# Minibinder mutations against XdhC

The target was the xanthine dehydrogenase accessory protein XdhC from Acetobacteraceae.

Target sequence: MIDLDLVRSWQGSAVAVLRVVVAETRGSTPRETGAFMLVTETTQTGTIGGGDLEFQCLEHARLILRGEAVREDRRFTLGPESGQCCGGVVLIRYEPVFDLDEELRRLEQRRLDWPTLSVFGAGHVGRALVRAAALLPLSLRWIDPRPEEFGPVPEGVMVQVSTAWESEIASLRPGDGVLVMTPSHALDALITGAALERGDLAYVGLIGSHTKRRRFESGFREIGLAQSRIDALVCPIGDQGLRDKRPEIIAALVASELARRLVPRIDHGRQTSDSNDAQHDAAAALDQGERR

Starting minibinder: SSDLEELKEELEEELENLYQSVEVLEDMDAMFKRKIAALGEEDSDEIEKLKLKIRWLRDLKAATKADIEITKIMLEAVREALAR

Computed backbone of the complex, before any changes:
Amino acid sequence: MIDLDLVRSWQGSAVAVLRVVVAETRGSTPRETGAFMLVTETTQTGTIGGGDLEFQCLEHARLILRGEAVREDRRFTLGPESGQCCGGVVLIRYEPVFDLDEELRRLEQRRLDWPTLSVFGAGHVGRALVRAAALLPLSLRWIDPRPEEFGPVPEGVMVQVSTAWESEIASLRPGDGVLVMTPSHALDALITGAALERGDLAYVGLIGSHTKRRRFESGFREIGLAQSRIDALVCPIGDQGLRDKRPEIIAALVASELARRLVPRIDHGRQTSDSNDAQHDAAAALDQGERR
Amino acid sequence: SSDLEELKEELEEELENLYQSVEVLEDMDAMFKRKIAALGEEDSDEIEKLKLKIRWLRDLKAATKADIEITKIMLEAVREALAR
Repeated sequence: MIDLDLVRSWQGSAVAVLRVVVAETRGSTPRETGAFMLVTETTQTGTIGGGDLEFQCLEHARLILRGEAVREDRRFTLGPESGQCCGGVVLIRYEPVFDLDEELRRLEQRRLDWPTLSVFGAGHVGRALVRAAALLPLSLRWIDPRPEEFGPVPEGVMVQVSTAWESEIASLRPGDGVLVMTPSHALDALITGAALERGDLAYVGLIGSHTKRRRFESGFREIGLAQSRIDALVCPIGDQGLRDKRPEIIAALVASELARRLVPRIDHGRQTSDSNDAQHDAAAALDQGERR
Repeated sequence: SSDLEELKEELEEELENLYQSVEVLEDMDAMFKRKIAALGEEDSDEIEKLKLKIRWLRDLKAATKADIEITKIMLEAVREALAR
């Protein structure tokens, strides 16, 4: 993920920046088409897959920045001689960033397009969950009326010291998510019910047991929520058969769940139609189930 | 002793959270009642939905008040143990 603070640190200086992009892929490759990194003579952010490929591309990008190499696309065949276990072909494109302010605005706008996850509740589990979820491409809003409960706040997380949970739920967009873990079962029920009543959220998670879930479901039916909306509730959160109550383990399991259910899917480098190989020197790997 | 003091603090915080929950439930109850009062005959479906929510809020408040009583009992026992 791009470190926006690092990119902001480049503003107002005469620093030359290259975008190093995976332009095309064929076969087994570390990253998908469109993966990129931003490179200066001394720093970089993002990744094209790491390893020897990334090291070579970083080194060449810096030759270009110093005027010691020509800016042109480079093809890499991955295999034992490149330090890779399996073979593939990547086409790397080196693109100058002529307007860093515009590039930064574009990167910031992409973050604004991320789904919002509103996390209700702080405490040991909440702090662990927010730290783990902050690694994901999500816009995090963290809500608790007790300012002392947040502790250290990860970069980019919006904290709201508030009891106004109803307006928070109303402000969400279709495809956003809610995670509920307040110290009050009654407040949990109200927030969860309001979130489910929307019907257009991609994720509604509630900390608790199967017993708590059944109790809440009974109440939701009494207020007239359709069963299809009630069925969208995820409770217990992070339930993958691991029974560990440590906050960091719960956080890891829930972060995996968020990645599957809330984070938008990346289009992999396989061509969705392999009808014209003349457009590419190599056939792309196909993701049969995920085509657009 | 230090474990009992920590438990006392946890129970005191729980009790404060429970009282805050009752206040939220009472505010919501009043708000839904005001919404019903502002609606007319042609809004009968919305009125019935609001009435169901009011009943649910009352059930949640009763459960919260029961938790308050349990928490108060536990806190009293801990305070008595610390006073020895």

None of these binders was made or assayed, so every structure and binding effect described here is a prediction.

## Round 1: Q20F/L25H

On the binder's first helix, Q20 grazed target P145 and T163, and L25 rested against target L190. Q20F/L25H gave a predicted loss and was dropped. The variant could not be placed reliably on the target. Polar histidine may have suited L190 poorly, or phenylalanine may have been too bulky.

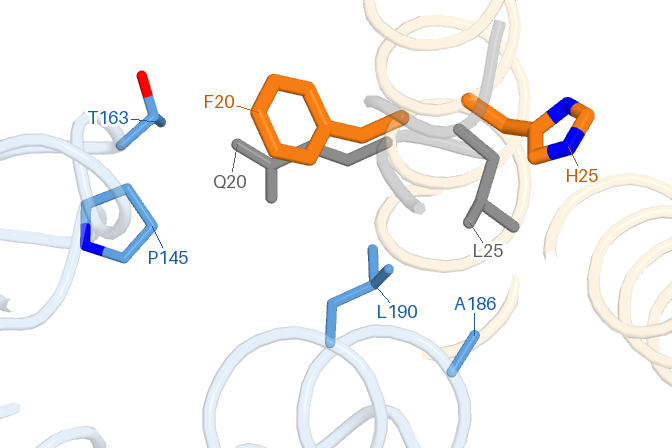
L25H and Q20F overlaid on the earlier pose, with old side chains in gray, new ones in orange, and target P145, T163, A186 and L190 in blue. Each close-up shows one of several predicted models, with close polar atoms joined by dashes; the discussion ignores those that don't recur across predictions.

## Round 2: K51R/L52A

On the second helix, K51 had no lasting target contact, while L52 leaned on target I223. The prediction for K51R/L52A was essentially unchanged, so the starting design stayed. R51 found no partner, A52 only brushed target E222 and I223, and binder M28 traded target E166 for L190. A large side chain at position 52 seemed dispensable.

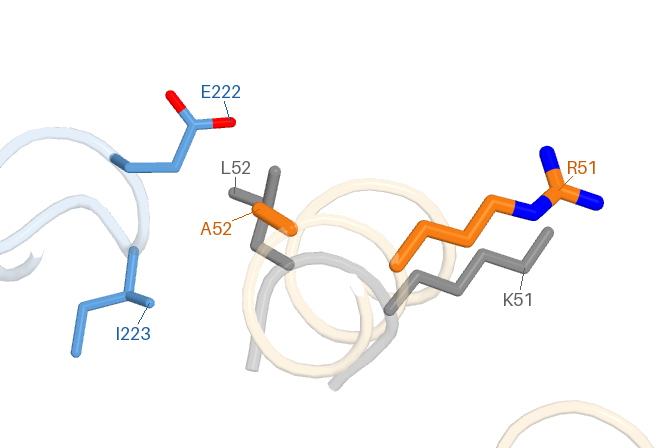
L52A and K51R with target E222 and I223.

## Round 3: N17E/L25Q

N17E/L25Q replaced first-helix residues that lay against target P183 and L190, respectively. It came out far behind in the prediction and was discarded. No dependable binding mode emerged. Glutamine probably weakened a hydrophobic contact, though the new charge at position 17 could also have mattered.

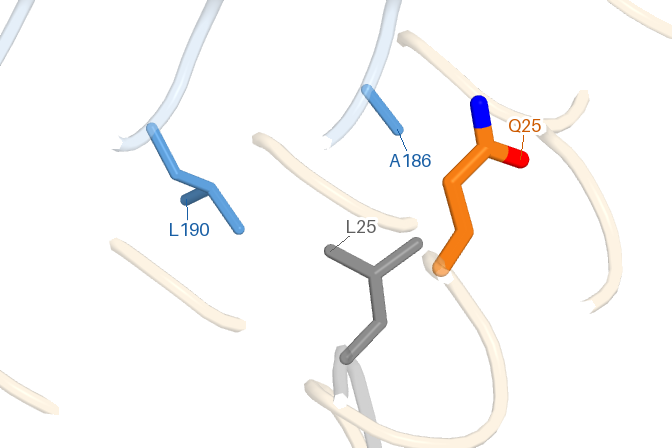
L25Q beside target A186 and L190.

## Round 4: L52W/W56D

On the second helix, L52 touched target I223, and W56 spread across target A189, L190, G219, F220 and I223. L52W/W56D brought a large predicted loss and was rejected. Its position on the target was uncertain. Exchanging a broad aromatic ring for a small, charged aspartate likely left that nonpolar patch uncovered, and tryptophan at position 52 may have added crowding.

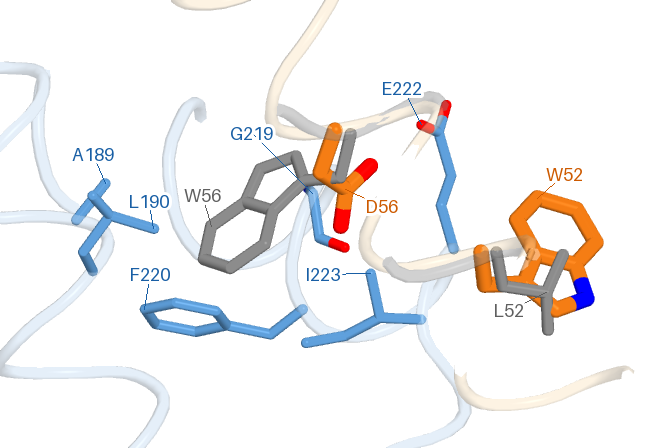
W56D and L52W superimposed on the earlier pose, among target A189, L190, G219, F220, E222 and I223.

## Round 5: E14D/V24R

Both first-helix residues made only light contact, E14 with target P183 and V24 with target W165, L187 and L190. E14D/V24R fell behind in the prediction and was not kept. There was no trustworthy complex to inspect, but a long, charged arginine would plausibly fit badly among those hydrophobic residues. The effect of E14D was not separated out.

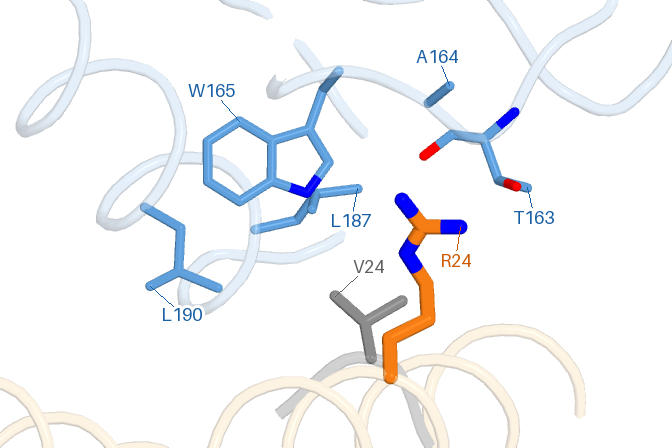
V24R laid onto the earlier pose, near target W165, L187 and L190.

## Round 6: Q20M/L57F

First-helix Q20 skimmed target P145 and T163, and second-helix L57 sat against target L190. With Q20M/L57F the result was a predicted loss, leaving the starting sequence as the best design so far. The new contacts could not be established. A rigid phenyl ring may have crowded L190, or position 20 may have preferred a polar residue.

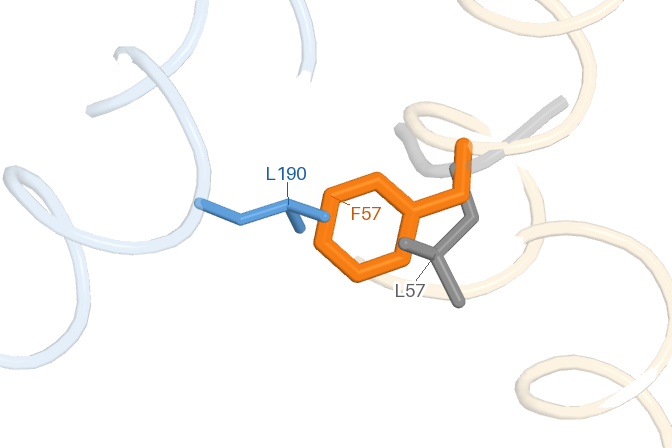
L57F overlaid on the earlier pose, next to target L190.

## Round 7: L57V/L60M

L57V/L60M changed two second-helix leucines, L57 against target L190 and L60 against target A186, A189 and L190. The pair came out ahead in the prediction and became the best design so far.

V57 now only grazed target L190, while M60 lay against it. Binder M28 gained contact with that leucine, and binder L25 lost it. A smaller valine and a flexible methionine may have let the helices settle more comfortably, although the contacts did not clearly explain the gain and neither mutation was tried alone.

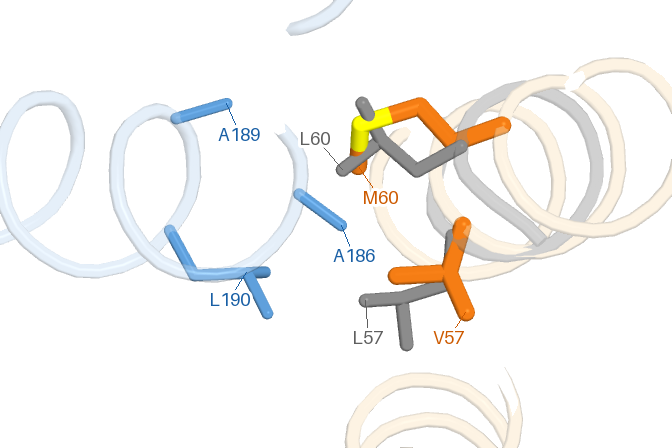
L60M and L57V with target A186, A189 and L190.

## Round 8: N17L/V24E

In the updated binder, N17 still met target P183, and V24 lightly touched target L187 and L190. A large predicted loss followed from N17L/V24E, which was set aside. No convincing docked arrangement was found. As in round 5, a charge beside the target's leucines was a plausible cause, though losing the asparagine could have contributed.

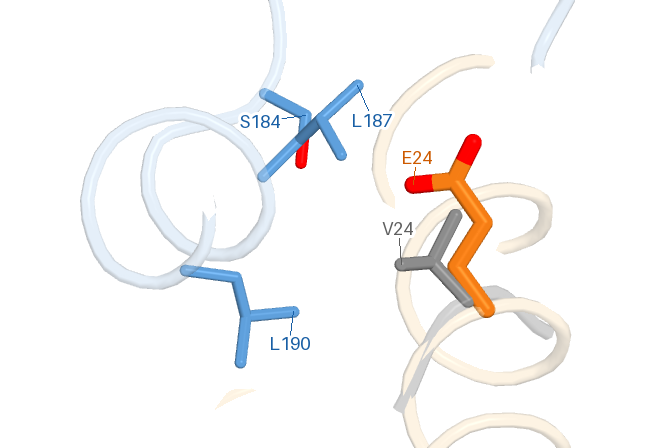
V24E superimposed on the earlier pose, near target S184, L187 and L190.

## Round 9: S21T/K53F

First-helix S21 was hydrogen-bonded to target S184. Second-helix K53 formed a salt bridge with target E197 and lay along target I223. S21T/K53F finished far behind in the prediction and was dropped. Its binding geometry remained unresolved. Phenylalanine could not supply the salt bridge, and threonine's extra methyl group might have disturbed the hydrogen bond.

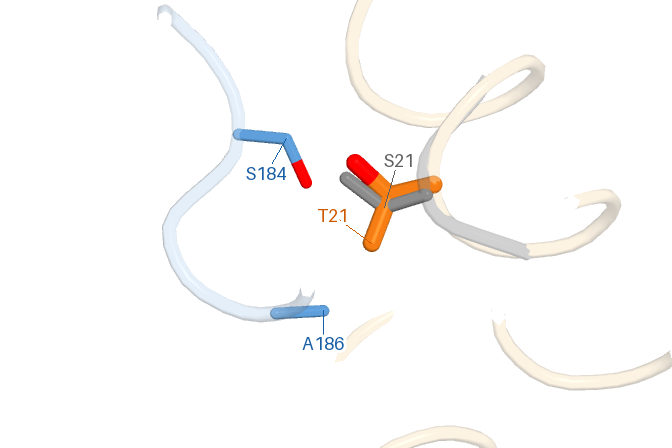
S21T placed on the earlier pose, beside target S184 and A186.

## Round 10: N17W/M28L

N17W/M28L altered the first helix where N17 contacted target P183 and M28 contacted target W165 and L190. The predicted loss was large, and neither mutation was retained. With no reliable placement, the cause was unclear. Tryptophan may have been too big beside P183, or branched leucine may have fitted less easily than methionine.

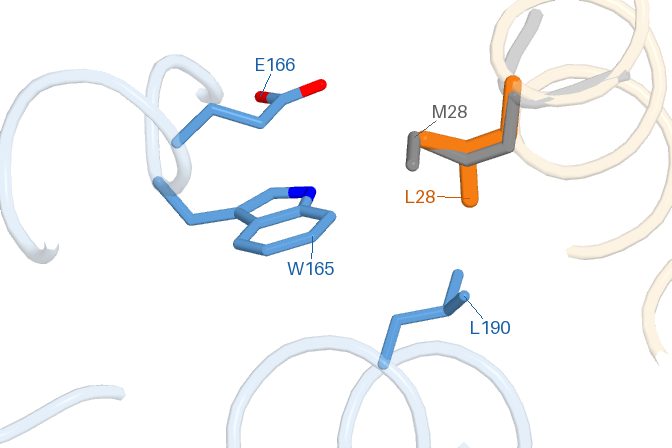
M28L overlaid on the earlier pose, with target W165, E166 and L190.

## Round 11: E16K/K33Q

Neither E16 nor K33, both on the first helix, engaged the target consistently. E16K/K33Q came out level in the prediction and was not carried forward. The replacements also lacked stable contacts, which probably explained why reversing one charge and removing another mattered so little.

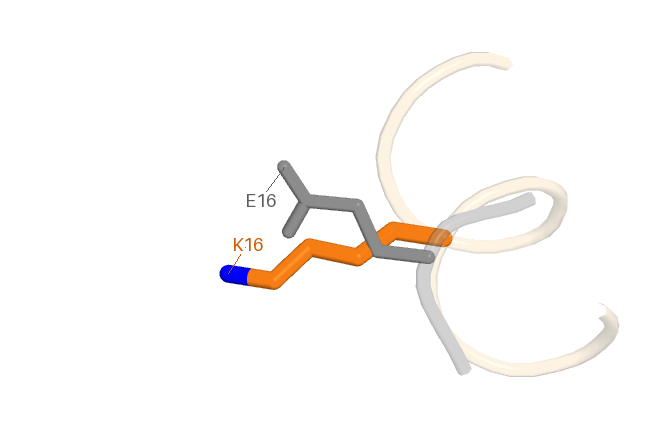
E16K, with no target residue near enough to draw.

## Round 12: V57L/M60Q

On the second helix, V57 brushed target L190, and M60 pressed against it. V57L/M60Q landed far behind the best design so far in the prediction and was discarded. It had no well-defined position on the target. Because V57L restored the original leucine, this variant differed from the starting design only at position 60. That pointed to glutamine, whose polar amide likely suited the hydrophobic surface less well than leucine or methionine.

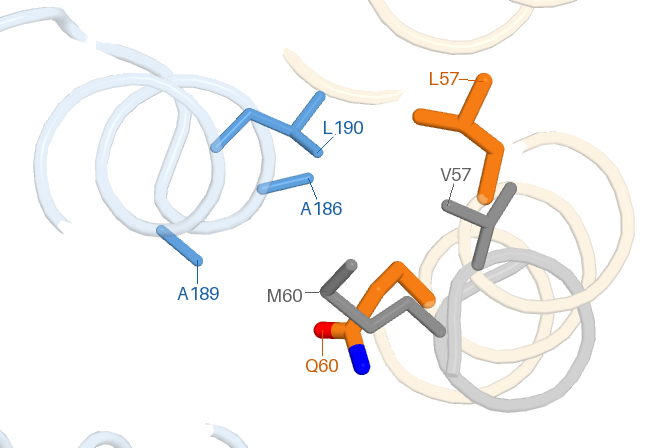
M60Q and V57L near target A186, A189 and L190.

## Round 13: N17S/L52F

Binder N17 rested on target P183, and binder L52 on target I223. N17S/L52F produced a large predicted loss and was rejected. The complex was too uncertain to reveal new contacts. Phenylalanine may have crowded the target helix around I223, or serine may have been too short to reach P183.

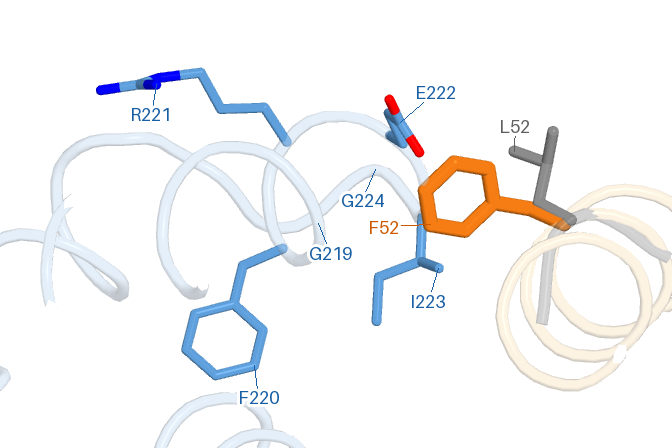
L52F laid onto the earlier pose, alongside target residues G219 through G224.

## Round 14: M28A/L52A

M28A/L52A shortened first-helix M28, which touched target W165 and L190, and second-helix L52, which touched target I223. It gave a large predicted gain, and both mutations were kept.

A28 still sat against target L190, while A52 only skimmed target E222 and I223. Farther along the first helix, binder M31 now nestled against target W165 and E166, and binder K35 formed a salt bridge with E166. Removing bulk probably let this part of the helix approach the target. The neutral result for K51R/L52A suggested a larger role for M28A, but that comparison used an earlier design, and M28A was never tried alone.

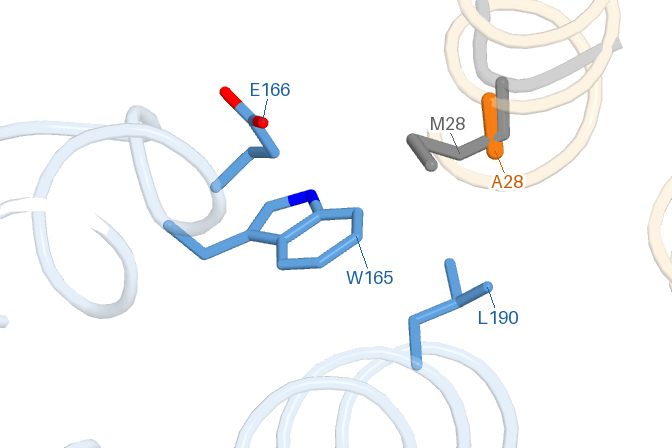
M28A with target W165, E166 and L190.

## The final design and what XdhC wants from a binder

The best design overall carried M28A/L52A/L57V/L60M and came out far ahead of the start in the prediction, with a confidently modelled interface.

Final sequence: SSDLEELKEELEEELENLYQSVEVLEDADAMFKRKIAALGEEDSDEIEKLKAKIRWVRDMKAATKADIEITKIMLEAVREALAR

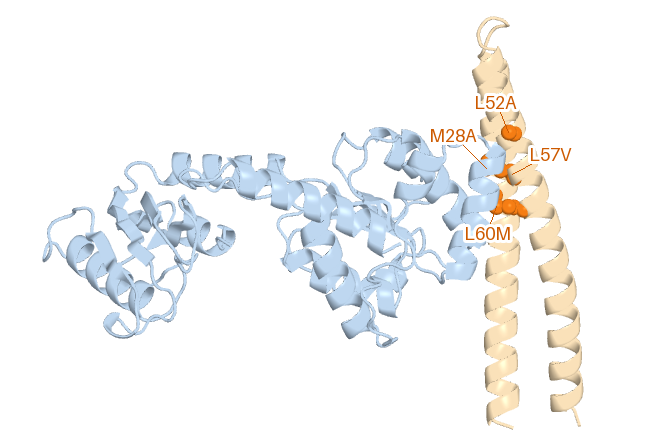
The whole final complex, with the target in pale blue, the binder in pale orange and side chains that differ from the start as orange spheres.

The predictions favor a hydrophobic center with a broad aromatic side chain, binder W56, covering target A189, L190, G219, F220 and I223. Smaller nonpolar binder residues complete it: V24 on target L187, L25 on A186, A28 on L190, M60 on A189, and M31 on W165 and E166. Around these, they favor keeping the hydrogen bond from binder S21 to target S184 and the salt bridges from binder K35 and K53 to target E166 and E197, respectively. Binder D59 remained near the like-charged target E222, but no alternative was tried.

The predictions also favor compact side chains at binder positions 28, 52 and 57. They disfavor variants with charges at 24 or 56, polar residues at 25 or 60, or aromatic rings at 52, 53 or 57. Every variant that replaced binder N17 or Q20 also fell behind, so keeping them is the cautious choice. Because mutations came in pairs, most of these preferences for single positions remain inferences.